How does a binder grip a surface where greasy side chains lie among charged groups and exposed backbone? It must cover the hydrocarbon without depriving polar atoms of their hydrogen-bond partners. Our target is a flavodoxin from the TACK group, and our binder is a nanobody, numbered sequentially along its chain.

Target: MDVLKKLVAFYSLTGNTRFVAEKIAEQLNADLCEVTDKNHKKGKTLFLKGGYASIRQKLTEIEVTKPINDYDLVIVGSPVWAGKIAPAIRTFLATNDFSDKQVAFFVTVGGNKTKKTFENIKKTIEAKPTVKGLAITKPLDNQKETQEQVVEWCRQLKNE

Starting binder: QVQLQESGGGSVQAGGSLTLSCAASGYTSSRGVSGWFRQAPGKENEGVAAILASGGSTTYADSVKGRFTISRDNAKDTVYLRMNSLKPEDTAIYYCASIFPNPRSLGLAKYWGQGTQVTVSS

A model of the two together, with the target as the first chain:
Amino acid sequence: MDVLKKLVAFYSLTGNTRFVAEKIAEQLNADLCEVTDKNHKKGKTLFLKGGYASIRQKLTEIEVTKPINDYDLVIVGSPVWAGKIAPAIRTFLATNDFSDKQVAFFVTVGGNKTKKTFENIKKTIEAKPTVKGLAITKPLDNQKETQEQVVEWCRQLKNE
Amino acid sequence: QVQLQESGGGSVQAGGSLTLSCAASGYTSSRGVSGWFRQAPGKENEGVAAILASGGSTTYADSVKGRFTISRDNAKDTVYLRMNSLKPEDTAIYYCASIFPNPRSLGLAKYWGQGTQVTVSS
């Protein structure tokens, strides 16, 4: 009986998403993968610069601290800015193949609405997440509540 | 080392059809974002169609919607562009390109083919 290998991949600018990613990794005994945006200040698109209409959202140059290949479950986290996930996570989702993996998503927000954000993520990778996506409001400002949300969400993932 | 090889270009009359192929070799265990671009004489590079790594999610330039179809055969590591109802405006060099995780580093690998000519006459 094989033990599932679990990864939490995330992008974080202000530390909010990192805080949640670390709590999830602790709960699940998962590895962490930080996705960084090499072009954050430049805002460049990769090979689709002249044909932006071919992809509805910009891609950027990224690096990861760990490849996803050997993992069975990949949990992906992003801040949401103006209703959209960070360009680094959009690029991570678009360029990796998740077809042989279980996936789950979380976002950190300053506001309330995340339904369209999760719908867009599902379309990008054409996968059915194992559980409903987790949305956490201002986790660094609400650390106790965040921990409670993470524990419950991770319990649901374990029951999958 | 990945190499991309286009094929299927040529000359056709307006209203005709062509199918372009882009075969990847040298590194075939990962799949990424693949797409087709074209460059007509004196014009900038134009994105035509793209297909995402995880599946059949596709997008098209407005100028080709309903006429062109991008697809991918993962078993053959080949991306196709089926072009129907061709117009003289579609005359260009067509390039395939792919972006995927670099197997030897922690970043992305980006590759372009050498291009294939498509000529559509009136």
């Amino acid at each position: 009986m094989d033990v599932l290998k679990k990864l939490v991949a995330f992008y974080s600018l202000t530390g909010n998403t990192r805080f949640v990613a670390e709590k999830i990794a602790e709960q699940l005994n998962a590895d962490l993968c930080e996705v960084t945006d090499k072009n954050h200040k430049k805002g460049k698109t990769l090979f689709l610069k002249g044909g932006y209409a071919s992809i509805r959202q910009k891609l950027t140059e990224i690096e990861v601290t760990k490849p996803i290949n050997d993992y069975d479950l990949v949990i992906v986290g992003s801040p949401v800015w103006a209703g959209k996930i960070a360009p680094a996570i959009r690029t991570f989702l678009a360029t990796n193949d998740f077809s042989d993996k279980q996936v789950a998503f979380f976002v950190t927000v300053g506001g309330n609405k995340t339904k369209k954000t999760f719908e867009n993520i599902k379309k990008t990778i054409e996968a059915k997440p194992t559980v409903k996506g987790l949305a956490i409001t201002k986790p660094l400002d609400n650390q106790k509540e965040t921990q409670e949300q993470v524990v419950e969400w991770c319990r649901q993932l374990k029951n999958e | 080392q990945v190499q991309l090889q286009e094929s299927g270009g040529g000359s056709v009359q307006a209203g005709g059809s062509l199918t372009l192929s882009c075969a990847a070799s040298g590194y075939t265990s990962s799949r990424g974002v693949s797409g087709w671009f074209r460059q007509a004489p004196g014009k900038e590079n134009e994105g035509v169609a793209a297909i995402l790594a995880s599946g059949g999610s596709t997008t098209y330039a407005d100028s080709v919607k309903g006429r062109f179809t991008i697809s991918r055969d993962n078993a053959k590591d080949t991306v196709y562009l089926r072009m129907n109802s061709l117009k003289p405006e579609d005359t260009a060099i067509y390039y395939c390109a792919s972006i995927f995780p670099n197997p030897r580093s922690l970043g992305l690998a980006k590759y372009w083919g050498q291009g294939t000519q498509v000529t559509v006459s009136s």

Every structure and every change in binding here comes from computation, not from laboratory measurement.

## Mutant 1: G35N, L106E, L108W

The binder's Gly35 grazes the target's Phe47. In CDR3, Leu106 lies against Val64 and Thr65, with a backbone hydrogen bond to Val64, and Leu108 rests on Ile62 and Thr95. What do G35N, L106E and L108W do to predicted binding?

Prediction: Greatly reduced binding, with no reliable pose. Charge at 106 or bulk at 108 could disrupt the packing, but the three effects cannot be separated.

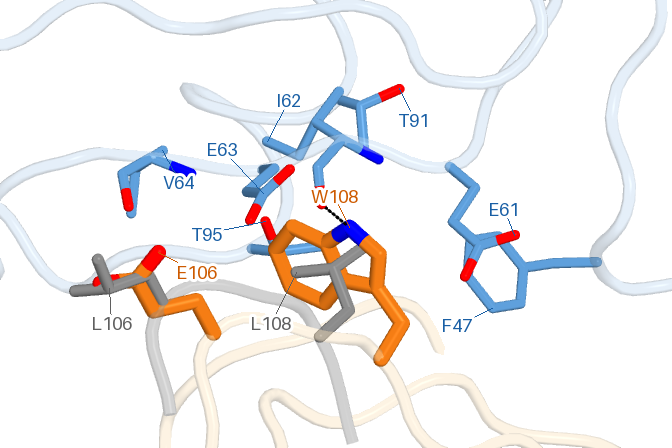
L108W and L106E with the target's Ile62, Val64 and Thr95, showing old side chains in gray, new ones in orange and target residues in blue. Only one of the repeated predictions is pictured each time, with dashes for its possible hydrogen bonds; the text follows the consensus of the predictions, so the two can differ.

## Mutant 2: V33A, S34G, G107H

The binder's Val33 contacts the target's Phe47, Ala94 and Thr95. Ser34 brushes Phe47, and Gly107 skims Ile62 and Glu63. Do V33A, S34G and G107H improve the predicted affinity?

Prediction: No, it drops steeply, and no dependable pose emerges. Trimming CDR1 may cost packing, or histidine may crowd CDR3. We keep the starting design.

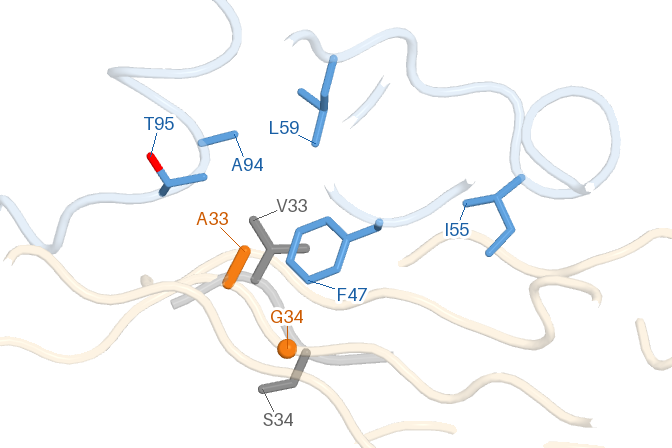
V33A and S34G with the target's Phe47, Ala94 and Thr95.

## Mutant 3: P101M

Pro101, in the binder's CDR3, sits against the target's Thr95. Does P101M reduce the predicted affinity?

Prediction: No, it raises it. Met101 reaches Ile62, Val64 and Asn96 and forms a backbone hydrogen bond with Thr95. The pose shifts, costing the binder's Ala53 its bond to Ala94. Methionine probably helps by offering a long, flexible nonpolar chain and the backbone NH that proline lacks. This becomes the running best.

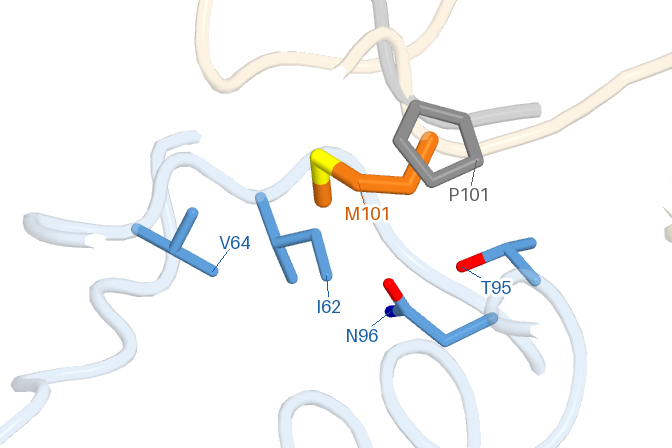
P101M with the target's Ile62, Val64, Thr95 and Asn96.

## Mutant 4: S34L, T59S, I99Y

The binder's Ser34 now has no stable contact, Thr59 meets the target's Ile55, and Ile99 meets Phase's neighbour in the loop, Phe47. How should we classify S34L, T59S and I99Y together?

Prediction: Affinity-reducing. In a shifted pose, Leu34 finds no partner, Ser59 meets Gln57, and Tyr99 only grazes Thr95. Giving up nonpolar contacts with Ile55 and Phe47 may explain the loss.

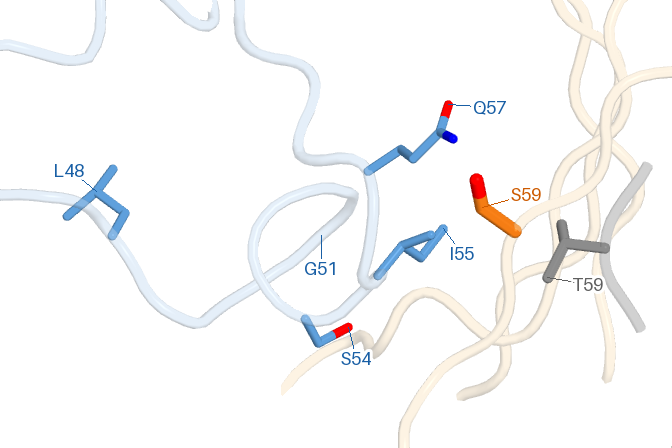
T59S with the target's Ser54, Ile55 and Gln57.

## Mutant 5: G55W

Gly55, in the binder's CDR2, lightly touches the target's Thr124 and Glu126. What is the expected consequence of G55W?

Prediction: Enhanced binding. The pose adjusts, and Trp55 lies against Leu93, Phe98 and Ala127 while hydrogen-bonding to the Leu93 backbone. Tryptophan seems suited to both needs here: a broad ring for the nonpolar surface and an NH for the carbonyl. G55W joins P101M in the running best.

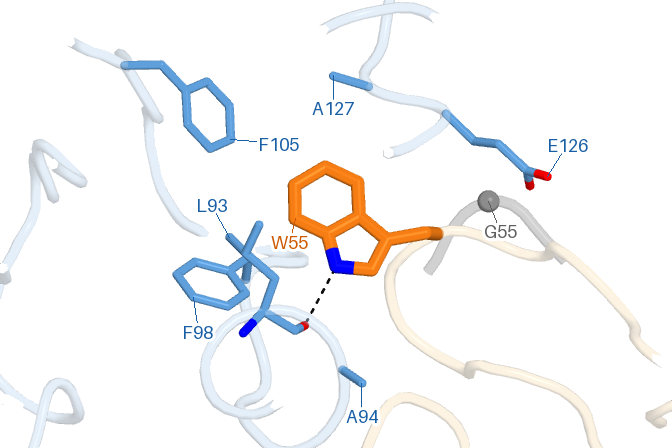
G55W with the target's Leu93, Phe98 and Ala127, the old binder laid onto the new pose.

## Mutant 6: I99M

The binder's Ile99 nestles against the target's Leu46 and Phe47. Does I99M improve the predicted affinity?

Prediction: No, it holds about steady. Met99 keeps Phe47 and trades Leu46 for Thr95, apparently an even exchange between similarly sized nonpolar side chains. Ile99 stays.

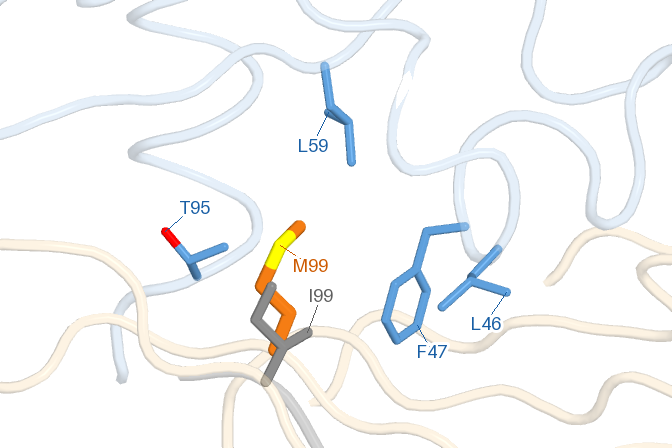
I99M with the target's Leu46, Phe47 and Thr95.

## Mutant 7: S30Y, S54H, L108F

The binder's Ser30 brushes the target's Asp97. Ser54 contacts Phe98 and hydrogen-bonds to the backbone of Asn96 and Phe98, while Leu108 touches Glu61, Ile62 and Thr95. Do S30Y, S54H and L108F reduce the predicted affinity?

Prediction: Yes, drastically, leaving no trustworthy pose. Each substitution introduces a ring, so crowding is plausible, though this mutant cannot tell us where.

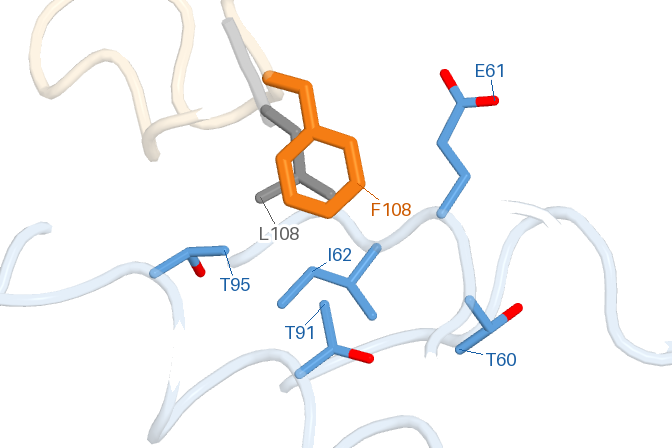
L108F with the target's Glu61, Ile62 and Thr95.

## Mutant 8: G32Q

Gly32, in the binder's CDR1, skims the target's Ala94 and Thr95. Should we expect G32Q to be enhancing, reducing or neutral?

Prediction: Affinity-reducing. Gln32 makes no lasting contact, and the binder's Ser54 loses its hydrogen bond to Asn96. A side chain here may disturb how the neighbouring loops sit.

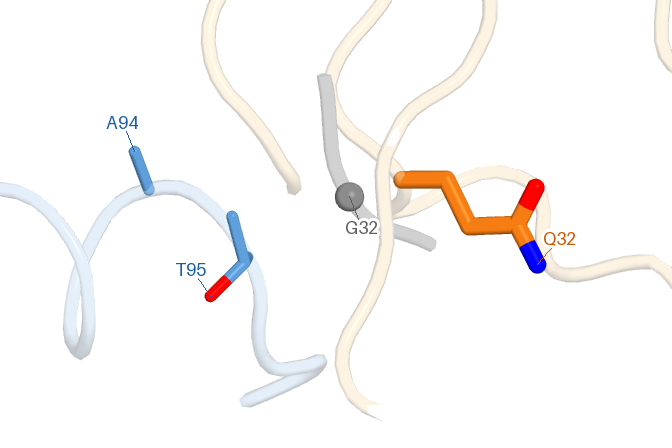
G32Q with the target's Ala94 and Thr95.

## Mutant 9: L108F

Return to the binder's Leu108, against the target's Glu61, Ile62 and Thr95. What does L108F alone do to predicted binding?

Prediction: Greatly reduced binding, without a credible pose. Both residues are hydrophobic, so shape is the likely issue: a rigid ring may not fit where leucine does. This substitution would suffice to explain mutant 7, and it casts suspicion on the tryptophan in mutant 1.

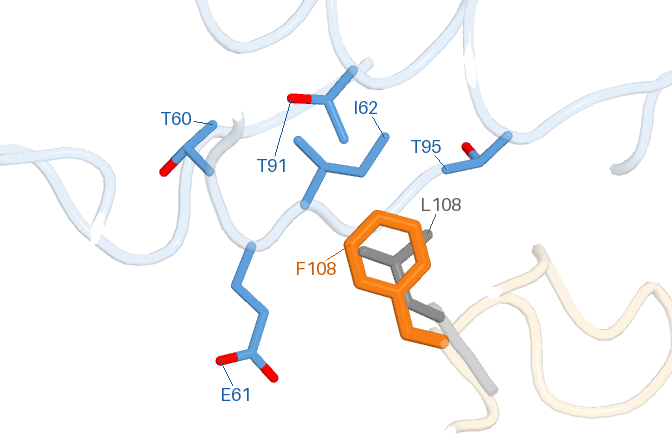
L108F with the target's Thr60, Glu61, Ile62, Thr91 and Thr95.

## Mutant 10: W55A, L106R, K110D

The binder's Trp55 engages the target's Leu93, Phe98 and Ala127. Leu106 contacts Val64, Lys66 and Pro67, and Lys110 forms a salt bridge with Glu61. Do W55A, L106R and K110D improve the predicted affinity?

Prediction: No, it falls sharply. The pose moves, Ala55 meets Lys123 and Thr124 instead, and the binder's Ser54 loses its bonds to Asn96 and Phe98. Arg106 retains the backbone bond to Val64 and adds one to Thr65, but Asp110 has no partner. Losing the ring and the salt bridge probably both matter.

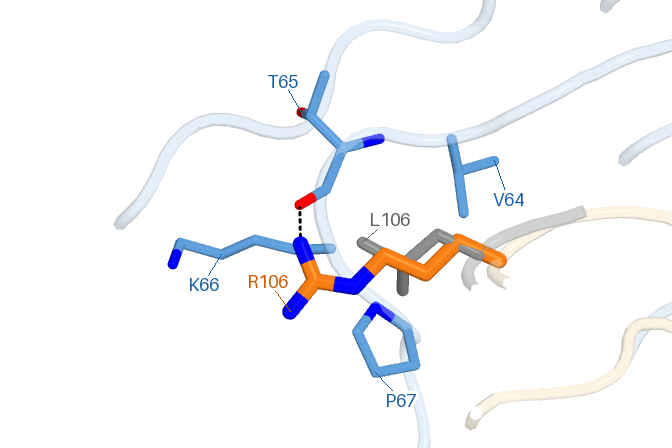
L106R with the target's Val64, Thr65, Lys66 and Pro67.

## Mutant 11: S30R, F100H, L108I

The binder's Ser30 and Phe100 just reach the target's Asp97 and Thr95, respectively, while Leu108 contacts Glu61, Ile62 and Thr95. Do S30R, F100H and L108I reduce the predicted affinity?

Prediction: Yes, they reduce it. Arg30 has no steady partner, His100 still grazes Thr95, and Ile108 keeps Ile62 and Thr95 but not Glu61. The binder's Ser54 also loses its bond to Phe98. Isoleucine's different branching might contribute, but it is not tested alone.

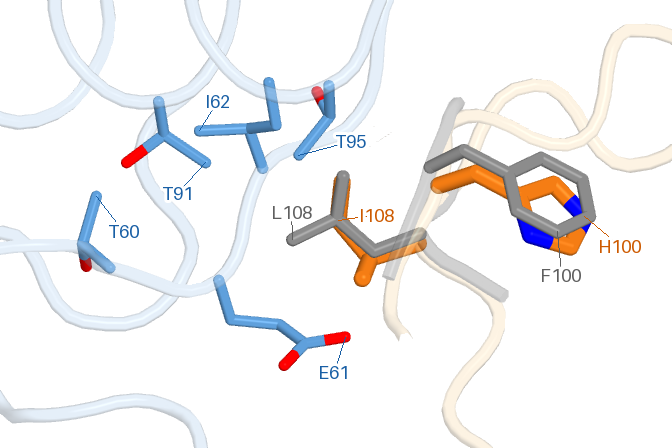
L108I and F100H with the target's Glu61, Ile62 and Thr95.

## Mutant 12: S30R

Now take the binder's Ser30 by itself, in glancing contact with the target's Asp97. How should we classify S30R?

Prediction: Essentially neutral. Arg30 forms no lasting contact, despite the nearby acid, and is not kept. The loss in mutant 11 therefore more likely involves F100H, L108I or both.

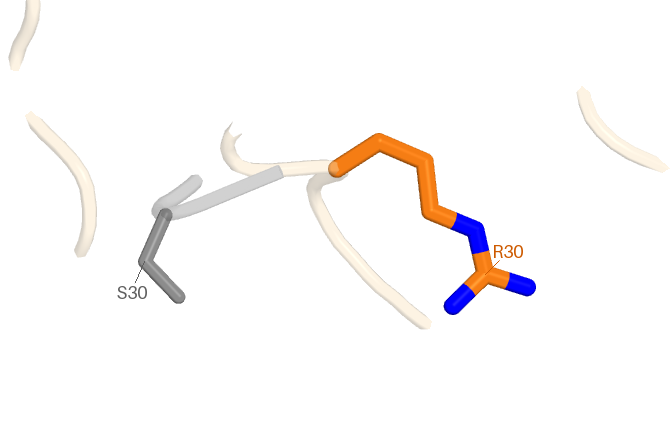
S30R, with the old binder laid onto the new pose and no target residue close enough to draw.

## Mutant 13: V33I, L52I, P103T

The binder's Val33 and Leu52 both rest on the target's Ala94, and Pro103 meets Asn69. What do V33I, L52I and P103T do to predicted binding?

Prediction: Enhanced binding. Ile33 reaches Tyr52, Ile52 stays on Ala94, and Thr103 contacts Pro67, while the binder's Ile99 picks up Leu48. Modest reshaping may improve the fit, though no single substitution can claim the credit. All three enter the running best.

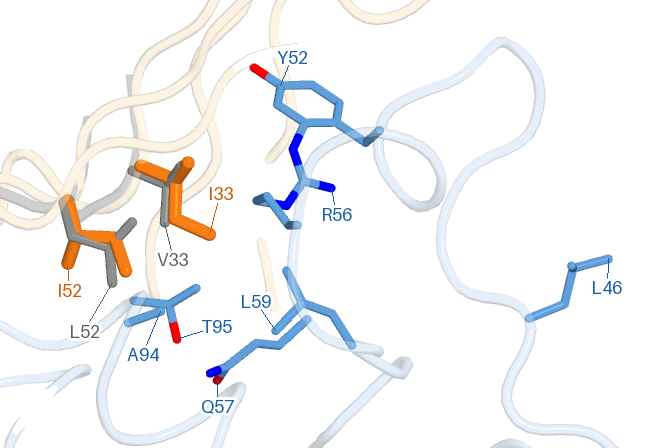
V33I and L52I with the target's Tyr52 and Ala94.

## Mutant 14: S105L

Ser105, in the binder's CDR3, has no stable contact with the target. Does S105L improve the predicted affinity?

Prediction: No, it drops. Leu105 finds no partner either, so the contacts do not explain the loss.

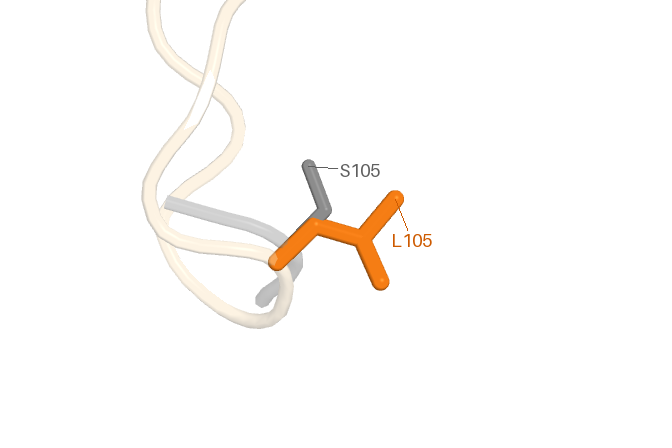
S105L, with no target residue close enough to draw.

## Mutant 15: G56W, I99E, F100W

The binder's Gly56 brushes the target's Glu126, Ile99 lies against Leu48 and Tyr52, and Phe100 grazes Thr95. Do G56W, I99E and F100W reduce the predicted affinity?

Prediction: Yes, they lower it. Glu99 gains a salt bridge with Arg56, but Trp56 finds no partner and Trp100 merely skims Thr95. The binder's Ser54 and Trp55 lose their bonds to Phe98 and Leu93. The new ion pair apparently cannot repay the lost packing and the disturbance to CDR2.

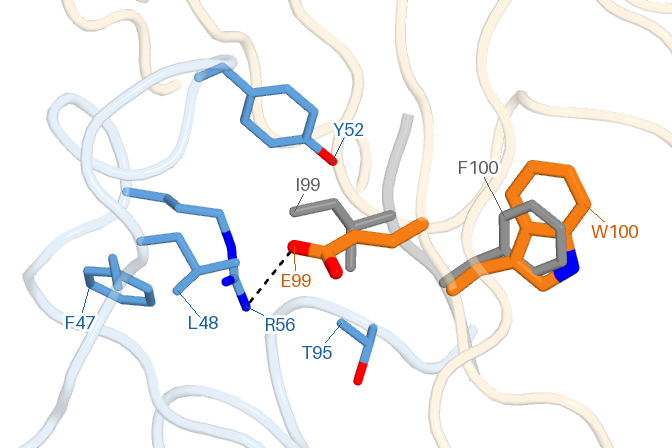
I99E and F100W with the target's Leu48, Tyr52, Arg56 and Thr95.

## Mutant 16: I33V, W55G, T103V

The binder's Ile33 touches the target's Tyr52, and Thr103 touches Pro67. Trp55 hydrogen-bonds to Leu93 and contacts Phe98, Val103 and Lys128. How should we classify I33V, W55G and T103V together?

Prediction: Affinity-reducing. The binder's Val33 returns to Ala94, and its Val103 meets Pro67 and Asn69. Gly55 only brushes Glu126, and Ser54 loses its bonds to Asn96 and Phe98. Given mutant 5, removing tryptophan is the likeliest cause.

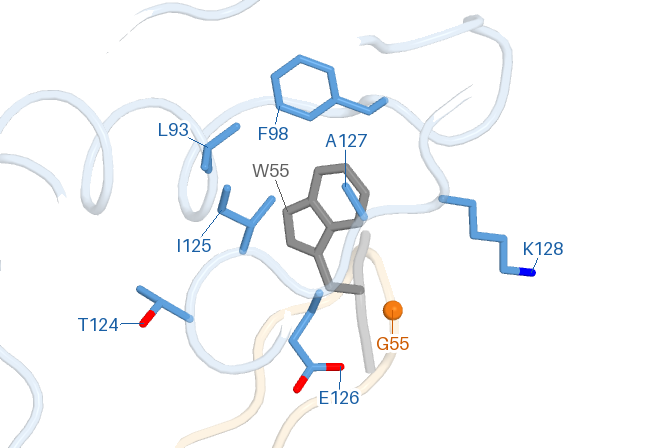
W55G with the target's Leu93, Phe98, Glu126 and Lys128.

## Mutant 17: G35I, S98D, F100Y

The binder's Gly35 and Ser98 have no steady contacts, and Phe100 skims the target's Thr95. What is the expected consequence of G35I, S98D and F100Y?

Prediction: Enhanced binding. Ile35 lightly touches Leu46 and Leu59, Asp98 has no partner, and Tyr100 still grazes Thr95. In the framework, Phe37 gains the target's Lys49, while Asn45 meets Ala53 and hydrogen-bonds to the Leu48 backbone. The benefit may thus be indirect, and all three substitutions are kept.

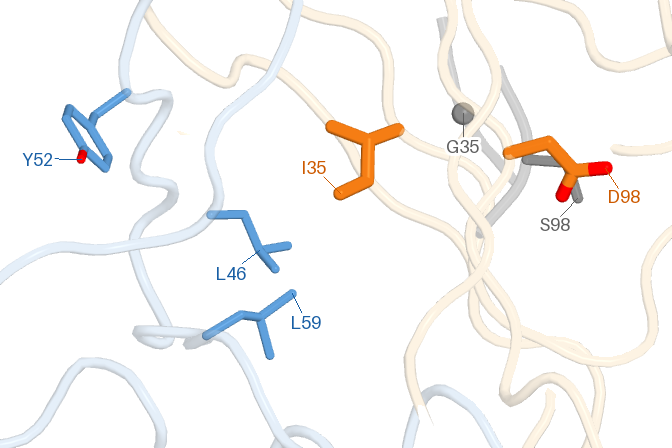
G35I and S98D with the target's Leu46, Tyr52 and Leu59.

## What this target wants

Mutant 17 is the overall best. It carries V33I, G35I, L52I, G55W, S98D, F100Y, P101M and P103T, and is predicted to bind far better than the start, with a confidently modelled interface.

Final binder: QVQLQESGGGSVQAGGSLTLSCAASGYTSSRGISIWFRQAPGKENEGVAAIIASWGSTTYADSVKGRFTISRDNAKDTVYLRMNSLKPEDTAIYYCADIYMNTRSLGLAKYWGQGTQVTVSS

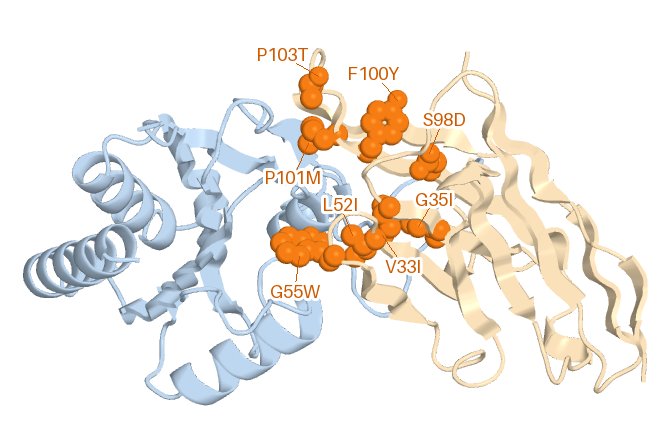
The final complex, with the target pale blue, the binder pale orange and side chains that differ from the start as orange spheres.

The predictions most clearly favor tryptophan at binder position 55, covering the target's Leu93 and Phe98, and methionine at 101, reaching Ile62 and Val64. Each combines nonpolar packing with a hydrogen bond to target backbone. They also favor keeping leucine at 108, against Ile62 and Thr95, and a medium-sized nonpolar residue at 99.

The supporting contacts are not tested singly. Small, polar Ser54 bonds to the backbone of Asn96 and Phe98, Leu106 pairs with Val64, and positively charged Lys110 meets Glu61. The binder's Ile33 and Ile52 cover Ala94, while its Phe37 and Trp112 lie against Leu48 and Lys49.

The predictions argue against an aromatic ring at 108, glutamine at 32, leucine at 105, and combinations that strip Trp55 or loosen the hydrogen bonds of Ser54.